Antibody replacements against Ferrous iron transport protein A

The target is Ferrous iron transport protein A from a Nitrososphaeria archaeon: MVERSMDYDAGSKPLNVYPLSIIEEGKTVKIVKIVGGRGLVRRLYEIGLLPGAEIQVLRNSKHGPVIIRNSLSGTFSLGFGVAKKIMVEVMQ

The starting antibody Fv, numbered sequentially along each chain, is: VH: EVQLVESGGGLVQPGGSLRLSCAASGFTSDFDMIHWVRQAPGKGLEWVGAIFWDDGDTNYADSVKGRFTISADTSKNTAYLQMNSLRAEDTAVYYCARSPIPPNGGSLDYWGQGTLVTVSS VL: DIQMTQSPSSLSASVGDRVTITCRASQVIIYLLAWYQQKPGKAPKLLIYAASRLQSGVPSRFSGSGSGTDFTLTISSLQPEDFATYYCQQDYTTPYTFGQGTKVEIK

The predicted pose of the binder on its target:
């Protein structure tokens, strides 16, 4: 019996969730969660970086600050240590 | 393969201190977290806190904040839970568990066997 | 803190039955919900992560569904080895709280 594979074709495929620190320049991503203490979470929320927010990666050298644009709150520089704790999904 | 082994549990009096160890091996990512989770006898699971393996950043449940400290010594592949000012309600089996950051997003996919801490007069 | 409420607290079922356990979060956690199985005297074992994704090595009779605040673990055909207590956990924000557990007893 061969169902066309695919109401569940990639049942074990990995989540499409990555640290912001590895996202290529030009990509638009959606924040899924922030993995950190309450202080980090609060500071990021204050600048509009909260779950559900869409951001564009403007620059990422993969070893220094990540420059992002949040369409609602502007452009921000995030240190690499902060960016690695922001989990995002890549948008199409 | 990730393996976790807890040690250091035992009997301690109220107000006392105890340090638990979590010997870890097989980490494949710089982004792993080690969590401590406890379970009182006959009760459910309670998250205690966690540490980022690579930079030592920590988070704690309110019930233990100020009394418990999580640390790691990556040269020994070991995380620690320092428990101070112990109370009877801290009596539990203490587990360490790992979450990989990507791709799993924080779920606890590997657990140690647990170590029992009894706080009793 | 986000409270996780499981229902029922316990249930009894026969081998072959379909078993459904629910978990409700006190606030939206999108899909950041895991399910664990714990047998007596053993550490918990991850079954489901991200609400619906099956962990490697877990039998396909286990499935998860839901998003937002309401989540379900389903065992499609209960087996004798499924006698255990099941826990949900949100991993949306610290503290990463667990539900109180659901004990599944096999008749």
């Amino acid at each position: 019996m061969v169902e066309r594979s695919m109401d569940y074709d990639a049942g074990s495929k990995p989540l499409n969730v990555y640290p912001l620190s590895i996202i290529e320049e030009g990509k638009t991503v959606k924040i899924v969660k922030i993995v950190g203490g309450r202080g980090l979470v609060r500071r990021l929320y204050e600048i509009g970086l909260l779950p559900g927010a869409e951001i564009q990666v403007l620059r990422n050298s993969k070893h220094g600050p990540v420059i992002i644009r949040n369409s609602l709150s502007g452009t921000f520089s995030l240190g690499f240590g902060v960016a690695k704790k922001i989990m995002v999904e890549v948008m199409q | 393969e990730v393996q976790l082994v807890e040690s250091g549990g035992g009997l301690v009096q109220p107000g006392g201190s105890l340090r638990l160890s979590c010997a870890a091996s097989g980490f494949t990512s710089d982004f792993d977290m080690i969590h401590w989770v406890r379970q009182a006898p006959g009760k459910g699971l309670e998250w205690v806190g966690a540490i980022f393996w690579d930079d030592g950043d920590t988070n704690y449940a309110d019930s233990v904040k100020g009394r418990f400290t999580i640390s790691a010594d990556t040269s020994k592949n070991t995380a620690y839970l320092q428990m101070n000012s112990l109370r009877a309600e801290d009596t539990a089996v203490y587990y360490c568990a790992r979450s990989p950051i990507p791709p799993n997003g924080g779920s606890l996919d590997y657990w140690g066997q647990g170590t029992l801490v009894t706080v009793s007069s | 803190d986000i409270q996780m409420t499981q229902s029922p607290s316990s249930l009894s079922a026969s081998v072959g039955d379909r078993v459904t356990i629910t978990c409700r979060a006190s606030q939206v956690i999108i899909y950041l919900l895991a399910w664990y199985q714990q047998k007596p005297g053993k550490a918990p074992k991850l079954l489901i992560y991200a609400a619906s994704r099956l962990q490697s090595g877990v039998p396909s009779r286990f499935s998860g569904s839901g998003s937002g605040t309401d989540f379900t673990l389903t065992i499609s055909s209960l087996q004798p080895e499924d006698f255990a207590t099941y826990y949900c956990q949100q991993d949306y924000t610290t503290p990463y709280t667990f539900g109180q557990g659901t004990k599944v007893e096999i008749k």

All structures and binding effects here are model predictions, not experimental findings.

Problem. How does H:M33L, in CDR-H1, affect the starting design? (H: and L: mark the antibody's heavy and light chains; unprefixed residues are the target's.)

Solution. Predicted binding is improved, and this candidate becomes the reference, the best design so far. Leucine rests against Val35 as methionine did, but the antibody shifts. H:Asn104 gains a backbone hydrogen bond to Lys33, while L:Tyr49 and L:Ala50 leave Leu15. The branched side chain may help by reseating the antibody.

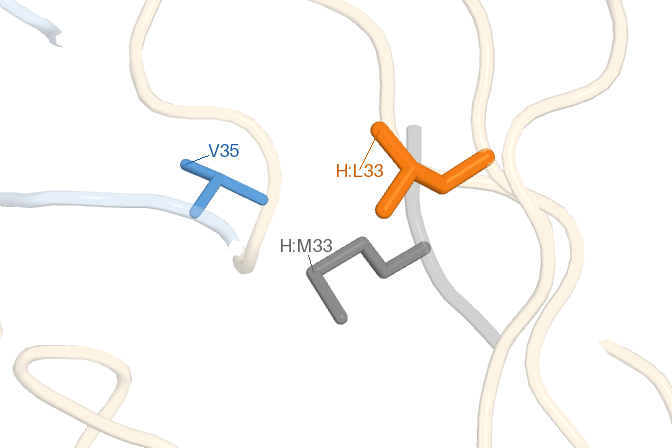
H:M33L beside Val35, with the old side chain gray, the new one orange and the target blue. Here and below, any dashes link polar atoms that lie close in one sampled model; some don't hold up in repeat predictions, and the text doesn't count them.

Problem. What does H:F31E do in the same loop?

Solution. Predicted affinity falls sharply. Phenylalanine lies against Pro19 and Lys84, whereas glutamate finds no lasting partner and the pose moves. Nonpolar surface apparently matters more here than a charge opposite to the lysine's.

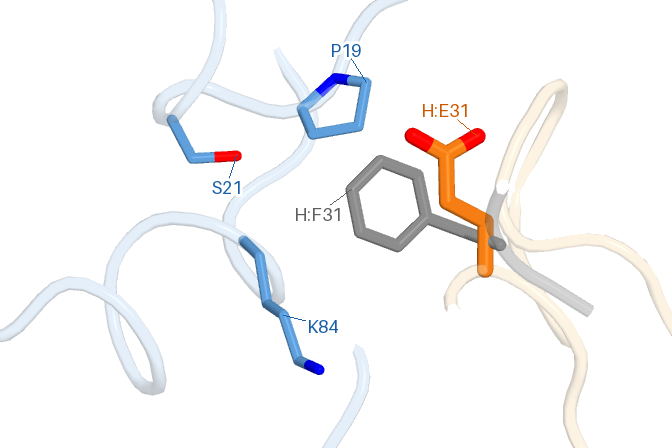
H:F31E with Pro19, Ser21 and Lys84.

Problem. What follows from H:I101F in CDR-H3?

Solution. Predicted binding is reduced. Isoleucine touches Pro19 and Met87, but phenylalanine keeps only Met87, and the shifted antibody loses the H:Asn104 bond to Lys33. A flat ring probably fits this spot less well.

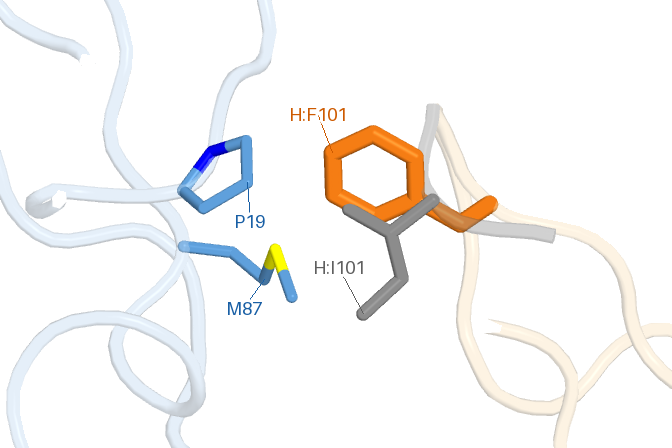
H:I101F with Pro19 and Met87.

Problem. How do H:F52W in CDR-H2 and L:L32F in CDR-L1 fare together?

Solution. Predicted affinity increases, giving a new reference. Tryptophan adds Lys84 to the existing contacts with Val35 and Lys85, and L:Phe32 covers Val32 as well as Lys33. Broad rings plausibly suit valines and the hydrocarbon stems of lysines, though this candidate cannot apportion the credit.

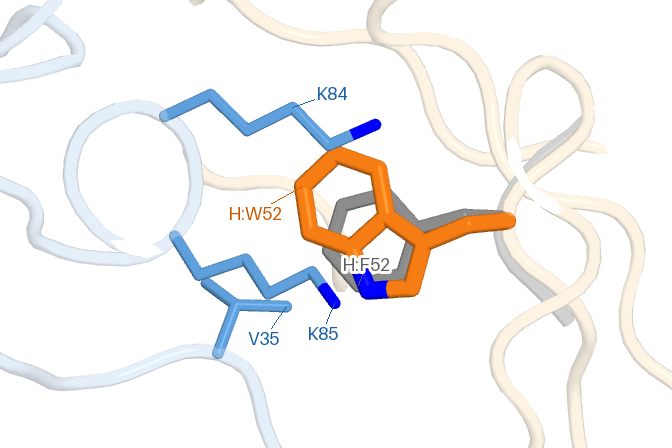
H:F52W with Val35, Lys84 and Lys85.

Problem. What happens with H:G105K in CDR-H3 plus L:F32R?

Solution. The pair is predicted to be very harmful, and no reliable binding arrangement emerges. In the reference, H:Gly105 grazes Val35 and L:Phe32 covers Val32 and Lys33. Positive charges near Lys33 may be repelled, but either replacement could be responsible.

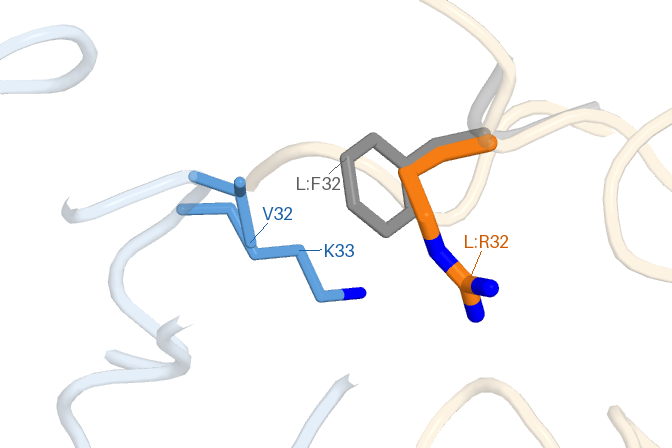
L:F32R, laid onto the reference pose, with Val32 and Lys33.

Problem. How does H:F31E behave in the current reference?

Solution. Predicted affinity decreases. The phenylalanine now touches Ile22 besides Pro19 and Lys84, and glutamate holds none of them as the pose shifts. Losing this nonpolar cover again seems the likely cost.

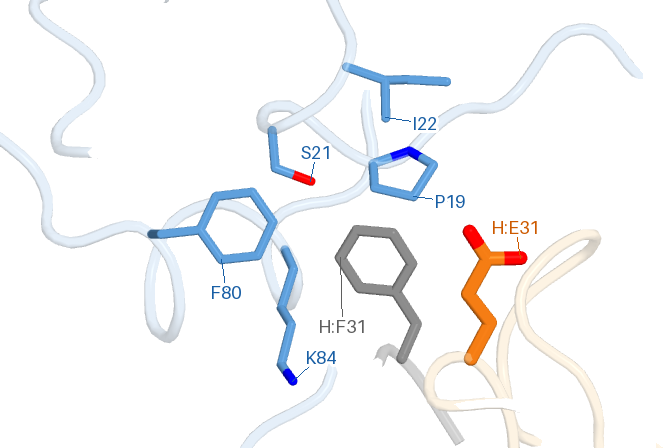
H:F31E with Pro19, Ser21, Ile22, Phe80 and Lys84.

Problem. What is the effect of H:L33R?

Solution. Predicted binding is reduced. Both side chains only brush Val35, but with arginine the antibody moves, pulling H:Ile101 off Pro19 and Met87, and H:Phe31 off Pro19. The long, charged side chain seems to disturb its neighbors' packing.

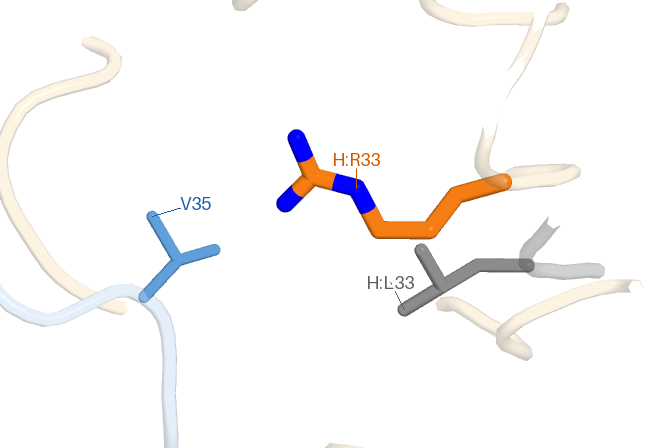
H:L33R beside Val35.

Problem. What does L:Y96N change in CDR-L3?

Solution. Predicted affinity rises, and the replacement is kept. Tyrosine skims Lys33 and Val35, while asparagine makes no persistent contact. However, L:Asp91 gains a salt bridge to Lys33, and H:Gly105 takes over the backbone bond from H:Asn104. Removing the ring may let the lysine reach the aspartate.

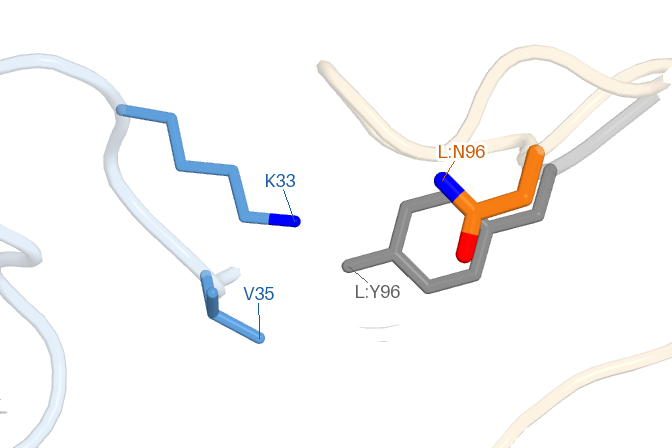
L:Y96N with Lys33 and Val35.

Problem. How does L:F32Q fare?

Solution. Predicted binding is greatly reduced, with no dependable pose. Glutamine replaces the ring that covers Val32 and Lys33. Because it is uncharged and the only replacement, the result suggests that this site needs nonpolar bulk.

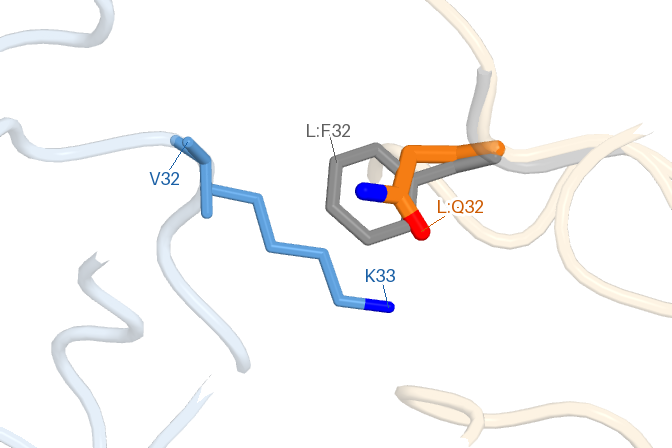
L:F32Q, laid onto the reference pose, with Val32 and Lys33.

Problem. What comes of combining H:N104G and H:G105L with L:T94S in CDR-L3?

Solution. The combination is predicted to be harmful. H:Leu105 keeps the backbone bond to Lys33 and reaches Leu15 and Val17, but H:Gly104 gives up a faint Leu15 contact. Serine loses threonine's hydrogen bond to the Gly36 backbone, and H:Asn59 loses its bond to Gly37. The added packing apparently fails to compensate.

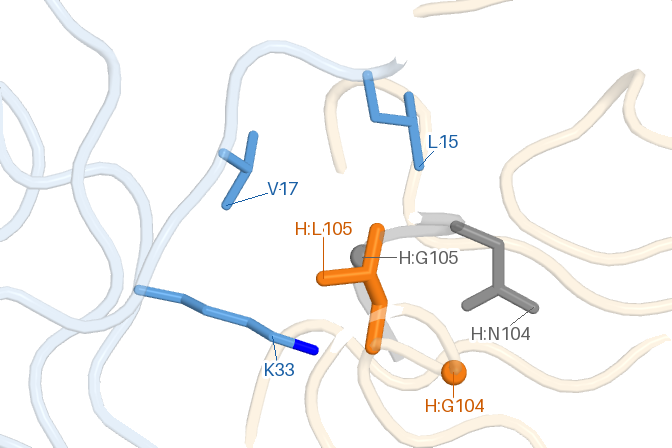
H:G105L and H:N104G with Leu15, Val17 and Lys33.

Problem. What do H:F31L and L:F32T do together?

Solution. Predicted affinity drops steeply. H:Leu31 does not hold Pro19, Ile22 or Lys84, and L:Thr32 leaves Val32 and hardly reaches Lys33. The pose shifts, breaking the H:Gly105 bond to Lys33. Either side chain may be too small to stand in for a ring.

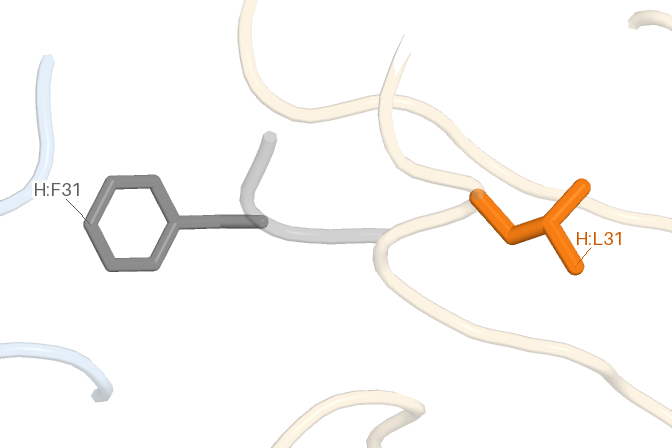
H:F31L, with the old binder laid onto the new pose and no target residue close enough to draw.

Problem. What if H:L33M, H:W52F and L:F32L restore the starting residues at these positions?

Solution. Predicted binding is much reduced, and no trustworthy pose is found. The reversal removes the larger rings from Val35, Lys84 and Lys85 on one side and Val32 and Lys33 on the other. The starting design does dock with these residues, so their effect may depend on L:Y96N, which remains.

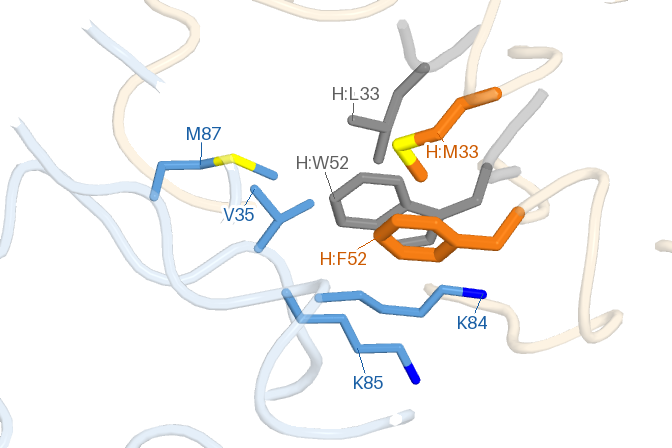
H:W52F and H:L33M with Val35, Lys84, Lys85 and Met87.

Problem. How does H:W52M perform alone?

Solution. Predicted affinity falls. Methionine still lies along Lys84 and Lys85 but loses Val35. A broad ring, which spans the valine and the lysine side chains, appears to fit better than a thin chain.

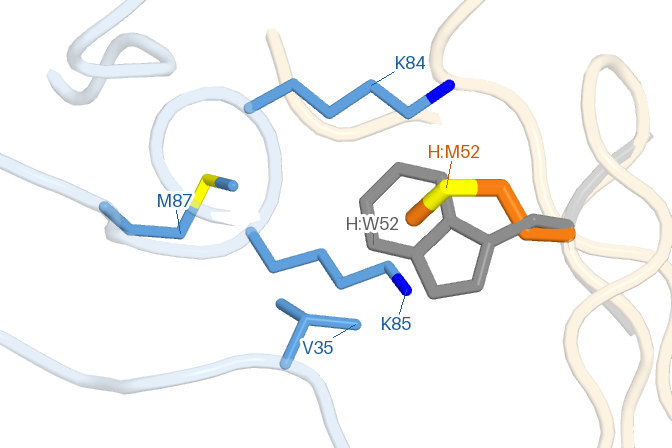
H:W52M with Val35, Lys84, Lys85 and Met87.

Problem. What does L:T94S do by itself?

Solution. Predicted binding is essentially unchanged, so the reference stays. The hydrogen bond to Gly36 fades to a light touch, while H:Leu33 gains packing against Val35 and L:Arg53 against Lys13. This points to the CDR-H3 replacements as the likelier liability in the earlier combination with L:T94S.

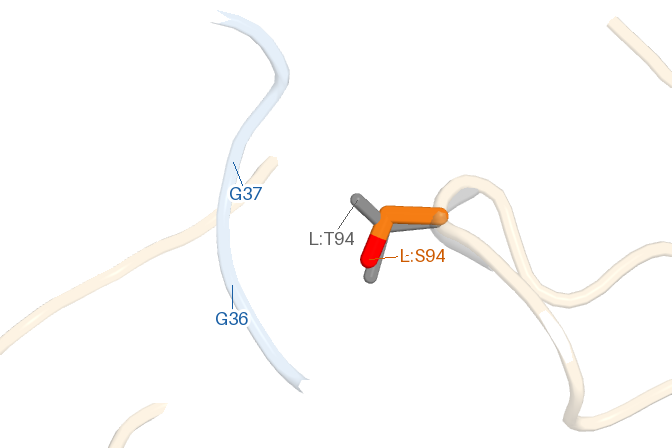
L:T94S with Gly36 and Gly37.

Problem. What results from L:P95R, the next position in CDR-L3?

Solution. It is predicted to be helpful and is carried forward. Proline has no stable contact, and arginine sits near the like-charged Arg38, which does not explain the gain. The benefit may be indirect: H:Asp30 gains a backbone hydrogen bond to Lys84, H:Trp52 bonds to the Val35 backbone, and L:Tyr31 packs against Glu89.

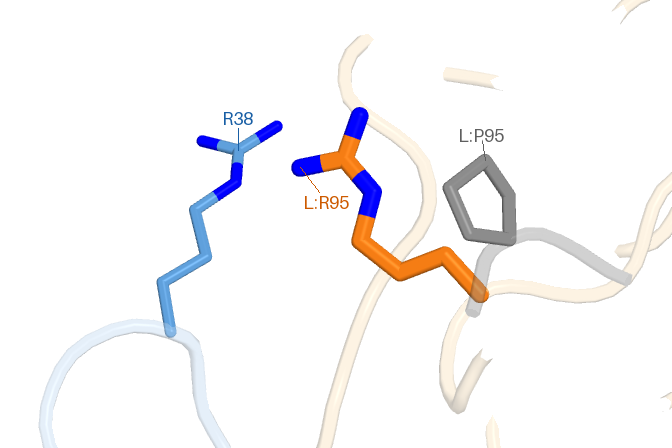
L:P95R beside Arg38.

Problem. How do H:F31Y and H:D32E in CDR-H1 fare with H:P102I in CDR-H3?

Solution. Predicted affinity increases, and all three enter the reference. Tyrosine preserves the packing on Pro19, Ile22 and Lys84 and adds a hydrogen bond to Ser21. Neither acid at H:32 engages the target. H:Ile102 keeps proline's Pro19 contact but loses Tyr18, and L:Phe32 gains Val17. The new hydroxyl is a plausible contributor, although it is not tested alone.

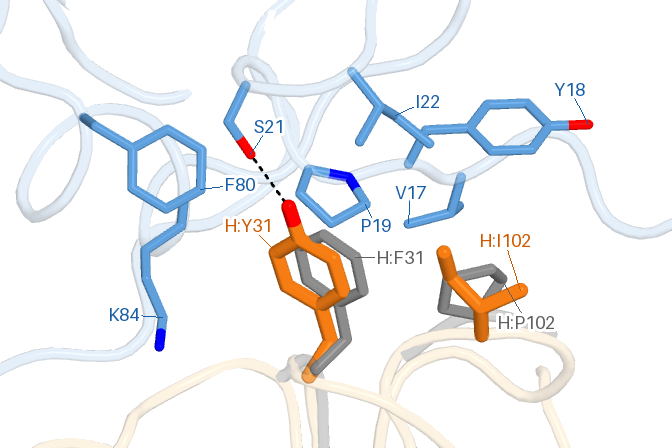
H:F31Y and H:P102I with Val17, Tyr18, Pro19, Ser21, Ile22, Phe80 and Lys84.

Problem. What is the effect of H:P103Y in CDR-H3, L:Y31W in CDR-L1 and L:R53I in CDR-L2?

Solution. Predicted affinity decreases greatly. H:Tyr103 only grazes Glu3, Tyr8 and the Leu15 that proline already brushed. L:Trp31 keeps Val17 and gains Leu15 but loses the hydrogen bond to Glu89. L:Ile53 stays on Leu15 without arginine's bond to the Lys13 backbone. Trading polar bonds for nonpolar contact may be the cost, along with lost packing elsewhere on Met87 and Pro19.

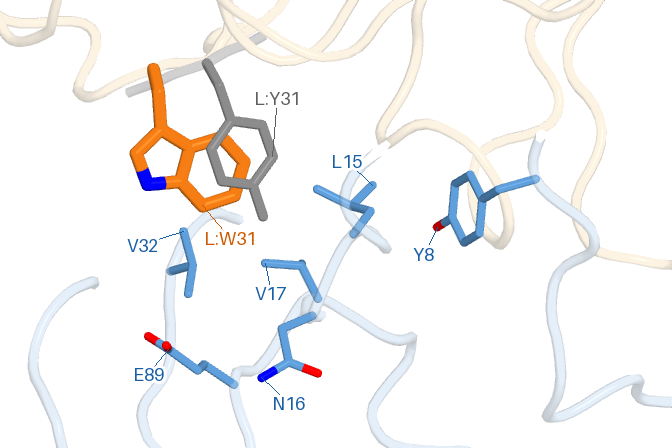
L:Y31W with Tyr8, Leu15, Asn16, Val17, Val32 and Glu89.

Problem. What happens with L:F32K, L:R53W and L:T94L?

Solution. Predicted binding is severely reduced, and the complex has no credible pose. Lysine replaces the ring on Val17, Val32 and Lys33, tryptophan replaces the arginine bonded to Lys13, and leucine removes the hydroxyl near the Ile34 and Gly36 backbone. L:F32K is a suspect given the glutamine result, but the effects cannot be separated.

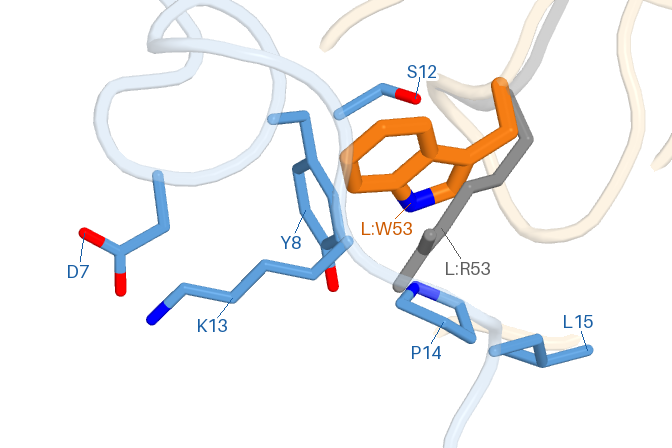
L:R53W, laid onto the reference pose, with Asp7, Tyr8, Ser12, Lys13, Pro14 and Leu15.

The best design carries H:F31Y, H:D32E, H:M33L, H:F52W, H:P102I, L:L32F, L:P95R and L:Y96N. Its modelled interface is confident, and its predicted binding is far better than the starting design's: VH: EVQLVESGGGLVQPGGSLRLSCAASGFTSDYELIHWVRQAPGKGLEWVGAIWWDDGDTNYADSVKGRFTISADTSKNTAYLQMNSLRAEDTAVYYCARSPIIPNGGSLDYWGQGTLVTVSS VL: DIQMTQSPSSLSASVGDRVTITCRASQVIIYFLAWYQQKPGKAPKLLIYAASRLQSGVPSRFSGSGSGTDFTLTISSLQPEDFATYYCQQDYTTRNTFGQGTKVEIK

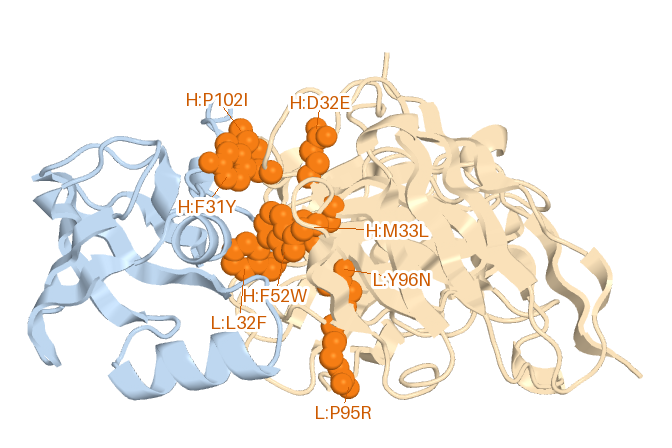
The final complex, with the target pale blue, the binder pale orange and side chains that differ from the start as orange spheres.

The predictions favor aromatic rings laid over the target's nonpolar residues and lysine stems: tyrosine at H:31 on Pro19, Ile22 and Lys84, tryptophan at H:52 on Val35, Lys84, Lys85 and Met87, and phenylalanine at L:32 on Val17, Val32 and Lys33. Branched aliphatic side chains suit H:33 and H:101, and the small L:Asn96 does better than tyrosine.

Around this packing, the favored design meets positive charges with acids: H:Asp54 with Lys84, H:Asp55 and H:Asp57 with Lys85, H:Asp62 with Arg38, and L:Asp91 with Lys33. These salt bridges are not tested by replacement. It also retains hydrogen bonds from L:Tyr31 to Glu89 and from L:Arg53 to the Lys13 backbone, has a small hydroxyl side chain at L:94, and benefits from arginine at L:95 despite nearby Arg38.

The predictions argue against glutamate at H:31, arginine at H:33, methionine at H:52, phenylalanine at H:101 and polar or charged side chains at L:32. Enlarging H:Gly105 also looks unfavorable, though only in combinations.